# Fitting a nanobody to an acidic helical surface

How does a protein grip a surface that mixes carboxylates with patches of hydrocarbon? Acidic side chains need hydrogen-bond donors or positive charges, while their nonpolar neighbours need close packing. This site on a DUF1059 domain-containing protein from Mesorhizobium poses that problem to a nanobody. All structures and outcomes here are model predictions, untested by experiment.

Target: MADYHSSKNISAQDCEIIRGAFRKSVVENRIAEQEWRMHAEELARELTDIDEIDPDVLDWIVAK

Starting nanobody: QVQLVESGGGLVQPGGSLRLSCAASGFTFDIYGMGWFRQDPGKEREFVAALRGIRGRTAYADSVKGRFTISRDNAKNTLYLQMNNPKPEDTAVYYCARDRGVRWNAGDLDNFYWGQGTQVTVSS

Predicted starting complex, target first:
């Protein structure tokens, strides 16, 4: 079930924008690594207004 | 560190216009939510306008919709509030704000970096 109303994925372009913002944000705000995944989730919601975030996308955003 | 410096306040006539500026430094300008709040003496700061997200979505307090416009110039690291048709009720100290992280919540004043404020007085 792709393209479900509440389970839409972020576009590849938006994912890259979020990851770039995440990398700058964790440095600027000194986010501890154990909080990175929660921080990335909040950032993705703030930047794109999505309701749900694929866990694999979150793992990719926070990956070193 | 994070610095926000407001300017452009002053005395304005009802029905006139005024543009406030907020010069920002010490952070990557366009990845945080930013906005304007205002405050009367003895009251809590109240939300006026916000600019958030990668598509630059805006939100306004009902009392200023259609009269005020929030915008930014990323090349100058500057946030603006264009105040058209101001009313005596708009008299206040206006503050530029940036969220402290990714959480934007206009009801949680502790989660912002603040400027020093600029006074706007609308003659009655």
């Amino acid at each position: 079930m792709a393209d479900y109303h509440s389970s839409k994925n972020i576009s590849a372009q938006d994912c890259e924008i979020i990851r770039g913002a995440f990398r700058k944000s964790v440095v600027e705000n000194r986010i501890a690594e154990q909080e990175w995944r929660m921080h990335a989730e909040e950032l993705a919601r703030e930047l794109t207004d999505i309701d749900e975030i694929d866990p694999d996308v979150l793992d990719w955003i926070v990956a070193k | 560190q994070v610095q926000l410096v407001e300017s452009g306040g002053g005395l304005v006539q009802p029905g006139g216009s005024l543009r406030l500026s907020c010069a920002a430094s010490g952070f990557t300008f366009d990845i945080y939510g930013m906005g304007w709040f205002r405050q009367d003496p003895g009251k809590e700061r109240e939300f006026v306008a916000a600019l958030r997200g990668i598509r630059g979505r805006t939100a306004y307090a009902d009392s200023v919709k259609g009269r005020f416009t929030i915008s930014r110039d990323n090349a100058k690291n500057t946030l603006y509030l264009q105040m058209n048709n101001p009313k005596p009720e708009d008299t206040a100290v206006y503050y530029c704000a940036r969220d402290r992280g990714v959480r934007w919540n206009a009801g949680d004043l502790d989660n912002f970096y603040w400027g020093q404020g600029t006074q706007v007085t609308v003659s009655s």

Numbering is sequential along each chain, with no antibody scheme. Substitutions always belong to the binder, and target residues are marked as such.

Initially, the binder's CDR1 loop lies against the target's A21, K24, S25, E28 and N29. CDR2 sets I54 on the target's I17 and L47 and offers arginines to its D14, E46 and D49. CDR3 reaches the target helix carrying H39, E42 and L43.

## Design 1: R98T and V102R

In CDR3, R98 grazes target N29, and V102 rests on target H39, E42 and L43. How does this variant stack up against the starting design on predicted binding?

Far behind it, with no reliable pose. Arginine may be too long and polar for valine's niche, though losing R98 could also be responsible.

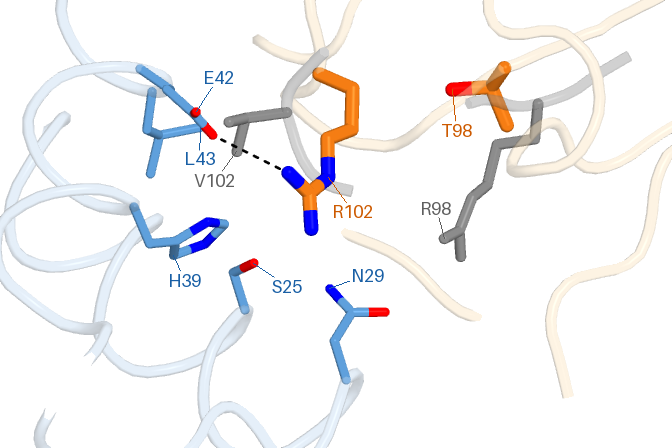
V102R and R98T near target N29, H39, E42 and L43, with old side chains gray, new ones orange and target residues blue. Here and below, any dashes link polar atoms that lie close in one sampled model; the discussion ignores those that don't recur across predictions.

## Design 2: F29D and D108N

Neither F29 in CDR1 nor D108 in CDR3 touches the target consistently. Do these substitutions do anything to predicted binding?

Yes, they weaken it greatly, and the complex becomes uncertain. Contacts do not explain this. Phenylalanine here commonly anchors CDR1 in the nanobody's core, a job aspartate would do poorly.

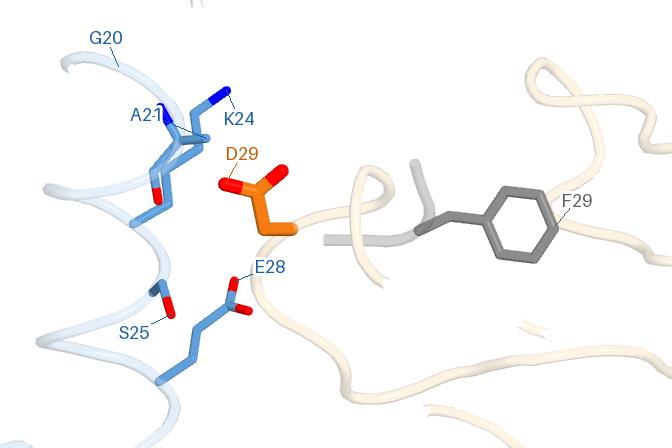
F29D laid onto the earlier design's pose, near target K24, S25 and E28.

## Design 3: R98K and R103G

R98 brushes target N29, and R103, also in CDR3, brushes target E42. Is this pair an upgrade?

No, a large predicted downgrade, without a dependable pose. Lysine keeps the charge at 98 but lacks arginine's flat, hydrogen-bonding head. Glycine removes a positive charge near target acids and may loosen the loop.

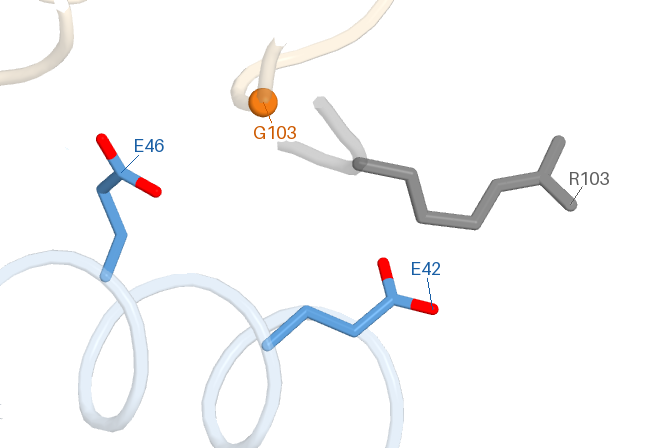
R103G beside target E42 and E46.

## Design 4: I54M and R100Y

I54 packs against target D14, I17 and L47, and its backbone hydrogen-bonds to that of L47. R100 in CDR3 skims target N29. Tighter or looser binding after these substitutions?

Looser, the model predicts. M54 and Y100 keep the same contacts, so the cause is unclear. Flexible methionine may fit less snugly, or the acidic surface may favor the lost charge.

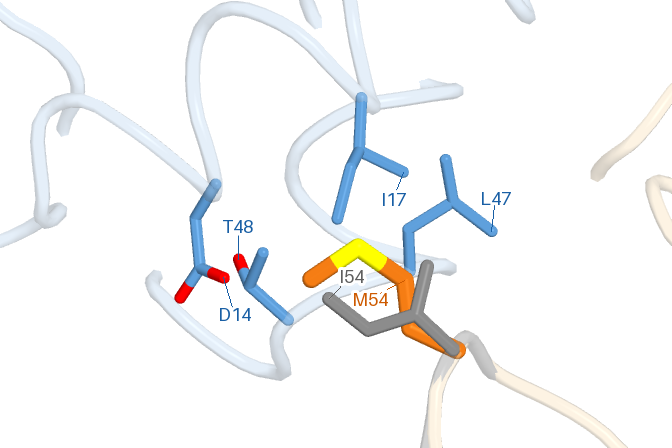
I54M among target D14, I17, L47 and T48.

## Design 5: F27I and Y32G

In CDR1, F27 lightly touches target E28, while Y32 lies against it and hydrogen-bonds to target E28 and N29. Where does this variant stand against the best design so far?

Far behind in predicted binding, with no credible placement. Glycine discards tyrosine's ring and hydroxyl, a plausible cause, although F27I may also reshape the loop.

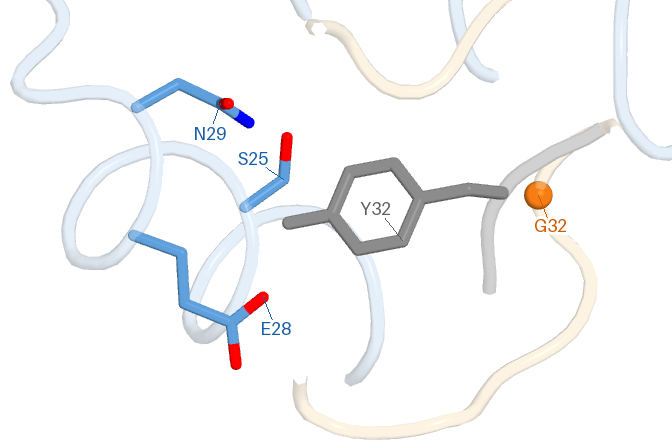
Y32G laid onto the earlier design's pose, by target S25, E28 and N29.

## Design 6: T28S and A106P

Binder T28 packs on target K24 and hydrogen-bonds to target E28 through backbone and side chain. A106 in CDR3 has no lasting target contact. Does predicted binding change at all?

Yes, it strengthens, and both substitutions are carried forward. S28 keeps the hydrogen bonds without the K24 packing, and P106 stays clear of the target. Y32 stops packing on target E28, and R103 nears the like-charged target R45. These contacts do not explain the gain. Proline may stiffen CDR3 helpfully, but neither substitution is tested alone.

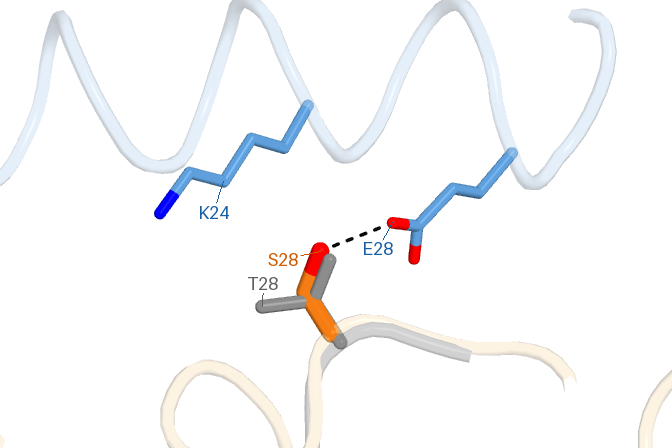
T28S next to target K24 and E28.

## Design 7: Y32F and R100E

Y32 hydrogen-bonds to target E28 and N29, while R100 only grazes the latter. Is this design an upgrade?

No, it is a steep predicted downgrade, and no pose is convincing. Phenylalanine lacks the hydroxyl for those bonds, and glutamate brings negative charge toward an acidic surface. Either could hurt.

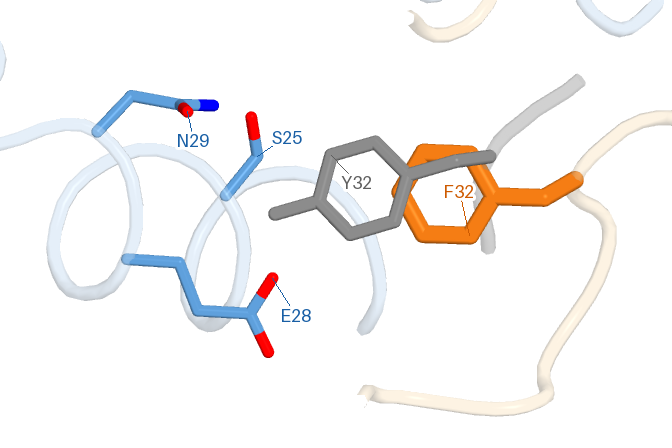
Y32F near target S25, E28 and N29.

## Design 8: S28N and R98L

Binder S28 hydrogen-bonds to target E28, and R98 now hydrogen-bonds to target N29. Is binding expected to tighten or loosen?

To loosen greatly, with the pose left unresolved. Leucine cannot supply arginine's hydrogen bond, and asparagine may not reproduce serine's short reach.

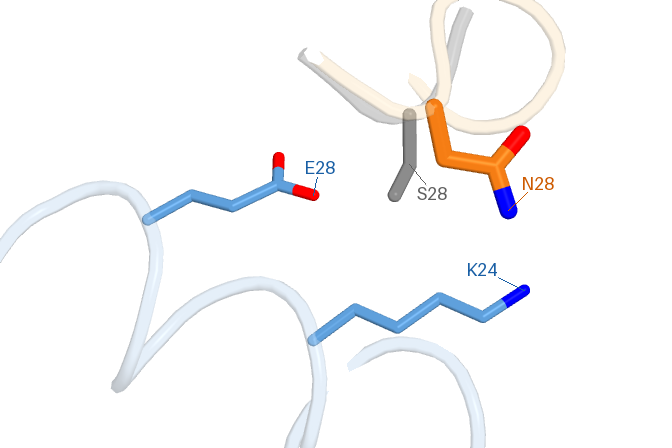
S28N laid onto the earlier design's pose, near target K24 and E28.

## Design 9: S28T and D108N

Binder S28 engages target E28, whereas D108 has no regular partner on the target. How does this variant compare with the best design so far?

It falls behind in predicted binding. T28 keeps the hydrogen bonds and regains target K24, and N108 stays out of contact. I31 loses its packing on target K24, while binder D99 no longer sits near the like-charged target E46. The result fits a preference for serine at 28, but D108N could equally account for it.

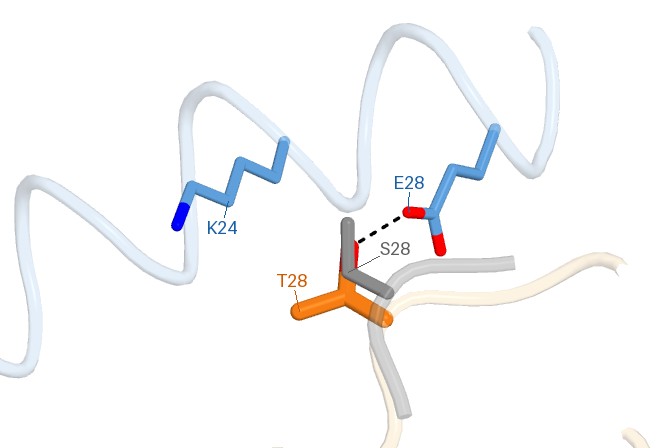
S28T beside target K24 and E28.

## Design 10: G53S and Y113N

G53 in CDR2 skims target E46 and L47, and Y113 in CDR3 skims target N29. Do these substitutions affect predicted binding?

Yes, they weaken it sharply. S53 grazes only target E46, and N113 has no consistent contact. Y32 gains packing on target S25, but I54 loses target D14 and its backbone bond to target L47. A side chain at 53 may push its neighbour out of place, though Y113N could contribute.

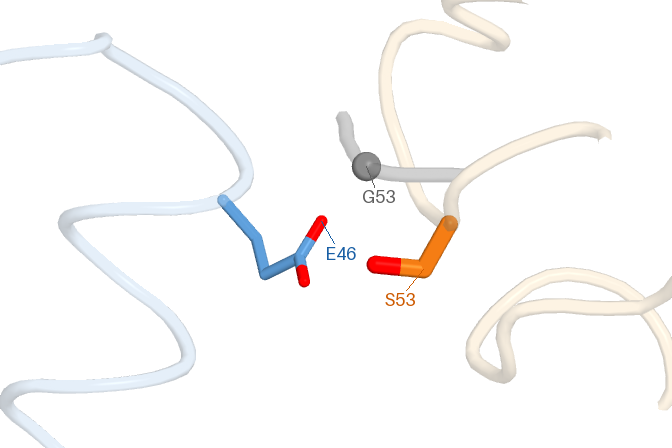
G53S near target E46, with the old binder laid onto the new pose.

## Design 11: R52K and W104Y

R52 now forms salt bridges with target E46 and D49, and the backbone of W104 hydrogen-bonds to target E46. Are these conservative substitutions an upgrade?

No, a predicted downgrade. K52 reaches only target E46, which Y104 merely brushes. V102 regains packing on target H39, but I31 loses target K24. Arginine's broad head probably spans the acids better than lysine's amine, and tryptophan may hold the backbone in position.

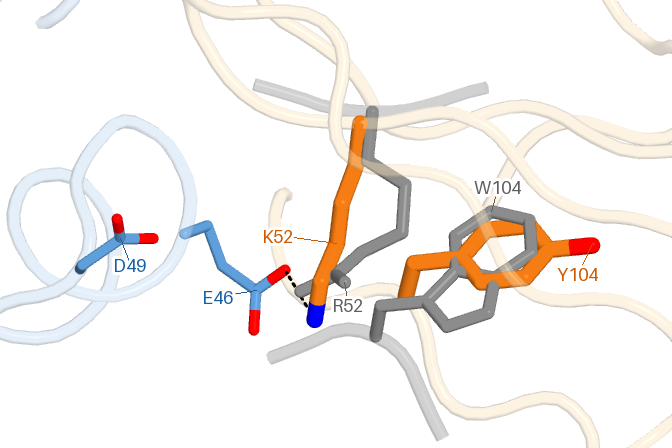
R52K and W104Y by target E46 and D49.

## Design 12: I31W and R98S

I31 nestles against target A21, K24 and S25, and R98 bonds to target N29. Tighter or looser predicted binding?

Much looser, with no trustworthy complex. Tryptophan may overfill isoleucine's space, while serine is probably too short to replace arginine. Every replacement of R98 so far has fared this way, though always alongside another substitution.

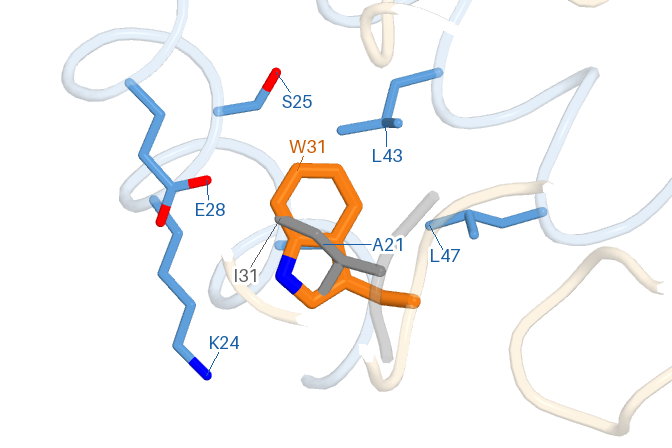
I31W laid onto the earlier design's pose, near target A21, K24 and S25.

## Design 13: Y32F and R57G

Y32 bonds to target E28 and N29, and R57 in CDR2 forms a salt bridge with target D49. How does this variant stack up against the best design so far?

Far behind on predicted binding, and its placement is uncertain. Y32F has now fared badly with different partners, which suggests the hydroxyl matters, although R57G also removes a charge pair.

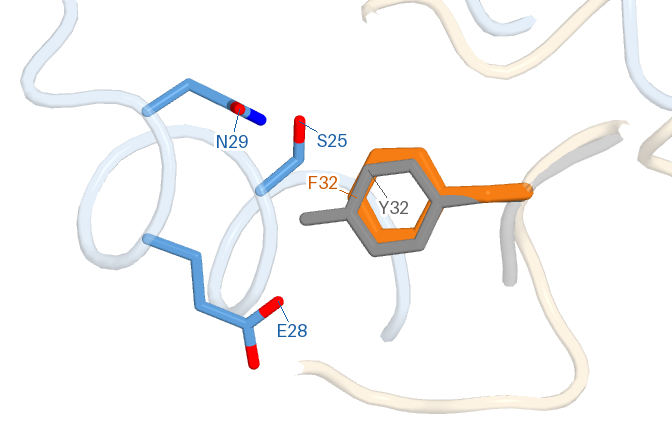
Y32F laid onto the earlier design's pose, facing target S25, E28 and N29.

## Design 14: S28F and R57V

Binder S28 hydrogen-bonds to target E28, and R57 pairs with target D49. Does making both nonpolar do anything to binding?

Yes, it is predicted to weaken severely, and no clear pose emerges. Both substitutions probably leave a target carboxylate short of a partner, and phenylalanine adds considerable bulk.

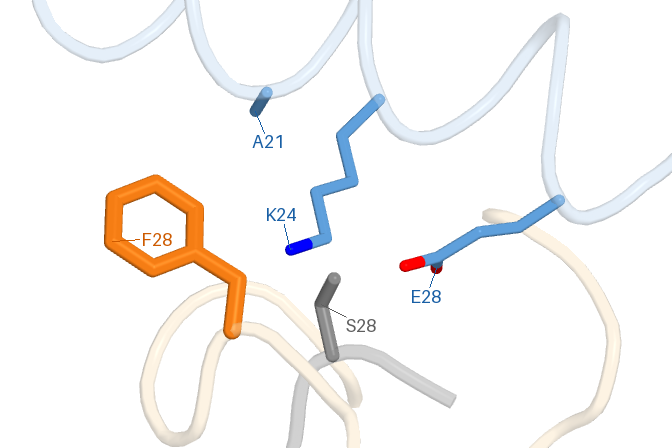
S28F near target A21, K24 and E28.

## Design 15: Y32H and R52H

Y32 serves target E28 and N29, while R52 bridges target E46 and D49. Is histidine at both positions an upgrade?

No, the prediction is a large downgrade, lacking a settled pose. Histidine can hydrogen-bond, but it is shorter than either original and mostly uncharged at neutral pH, so it may replace neither well.

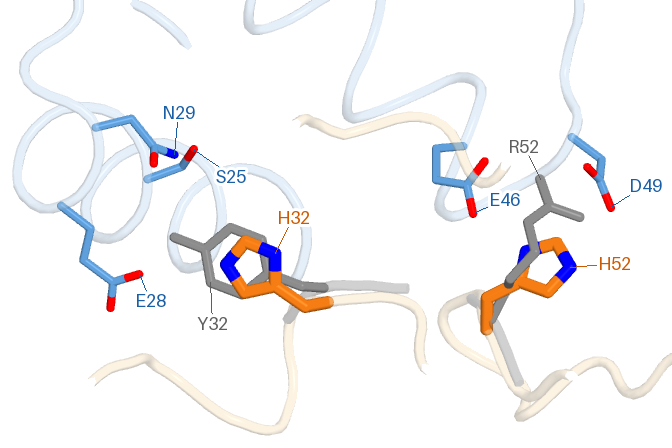
Y32H and R52H near target E28, N29, E46 and D49.

## Design 16: D99P and R103K

In CDR3, D99 lies near target E46 and R103 near target R45, each facing its own charge. Tighter or looser binding after these substitutions?

Tighter, according to the model, and both are kept. P99 has no persistent target contact, K103 packs on target E42 and E46, and V102 again rests on target H39. Relief of repulsion is a plausible reason, perhaps helped by proline's rigidity. However, D99's unfavorable contact also vanishes in designs 9 to 11 without a net gain, and the credit here cannot be divided.

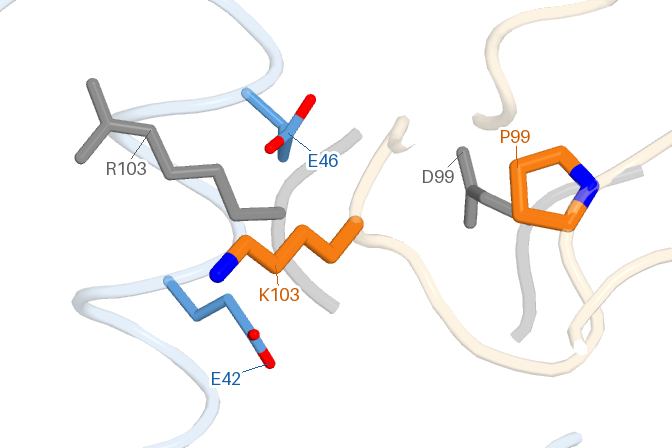
R103K and D99P near target E42 and E46.

## What the predictions favor

Design 16 is the best overall, carrying T28S, D99P, R103K and A106P. Its interface is modelled with confidence, and its predicted binding is far better than the start's.

Final nanobody: QVQLVESGGGLVQPGGSLRLSCAASGFSFDIYGMGWFRQDPGKEREFVAALRGIRGRTAYADSVKGRFTISRDNAKNTLYLQMNNPKPEDTAVYYCARPRGVKWNPGDLDNFYWGQGTQVTVSS

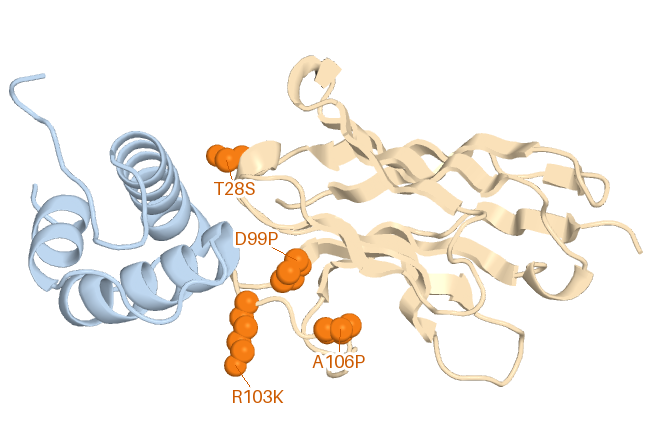
The final complex, with the target pale blue, the binder pale orange and side chains that differ from the start as orange spheres.

Because substitutions come in pairs, preferences at single positions remain inferences. The predictions favor polar partners that reach the target's acids: a small hydroxyl at binder position 28 for target E28, tyrosine at 32 for target E28 and N29, and arginines at 52 and 57 for target E46 and D49. Binder R55, never varied, pairs with target D14.

Branched nonpolar side chains supply the packing: I31 on target A21, K24 and S25, I54 on target I17 and L47, and V102 on target H39, E42 and L43. Glycine at 53 appears to let I54 make its backbone bond. In CDR3, the favored combination keeps R98, R100 and W104, with lysine at 103 and prolines at 99 and 106.

The predictions discourage bulk at 28, 31 or 102, loss of the Y32 hydroxyl, replacement of R52, R57 or R98, and like charges facing across the interface. Even residues with little target contact, such as binder F27 and F29, deserve caution because they may hold the loops in shape.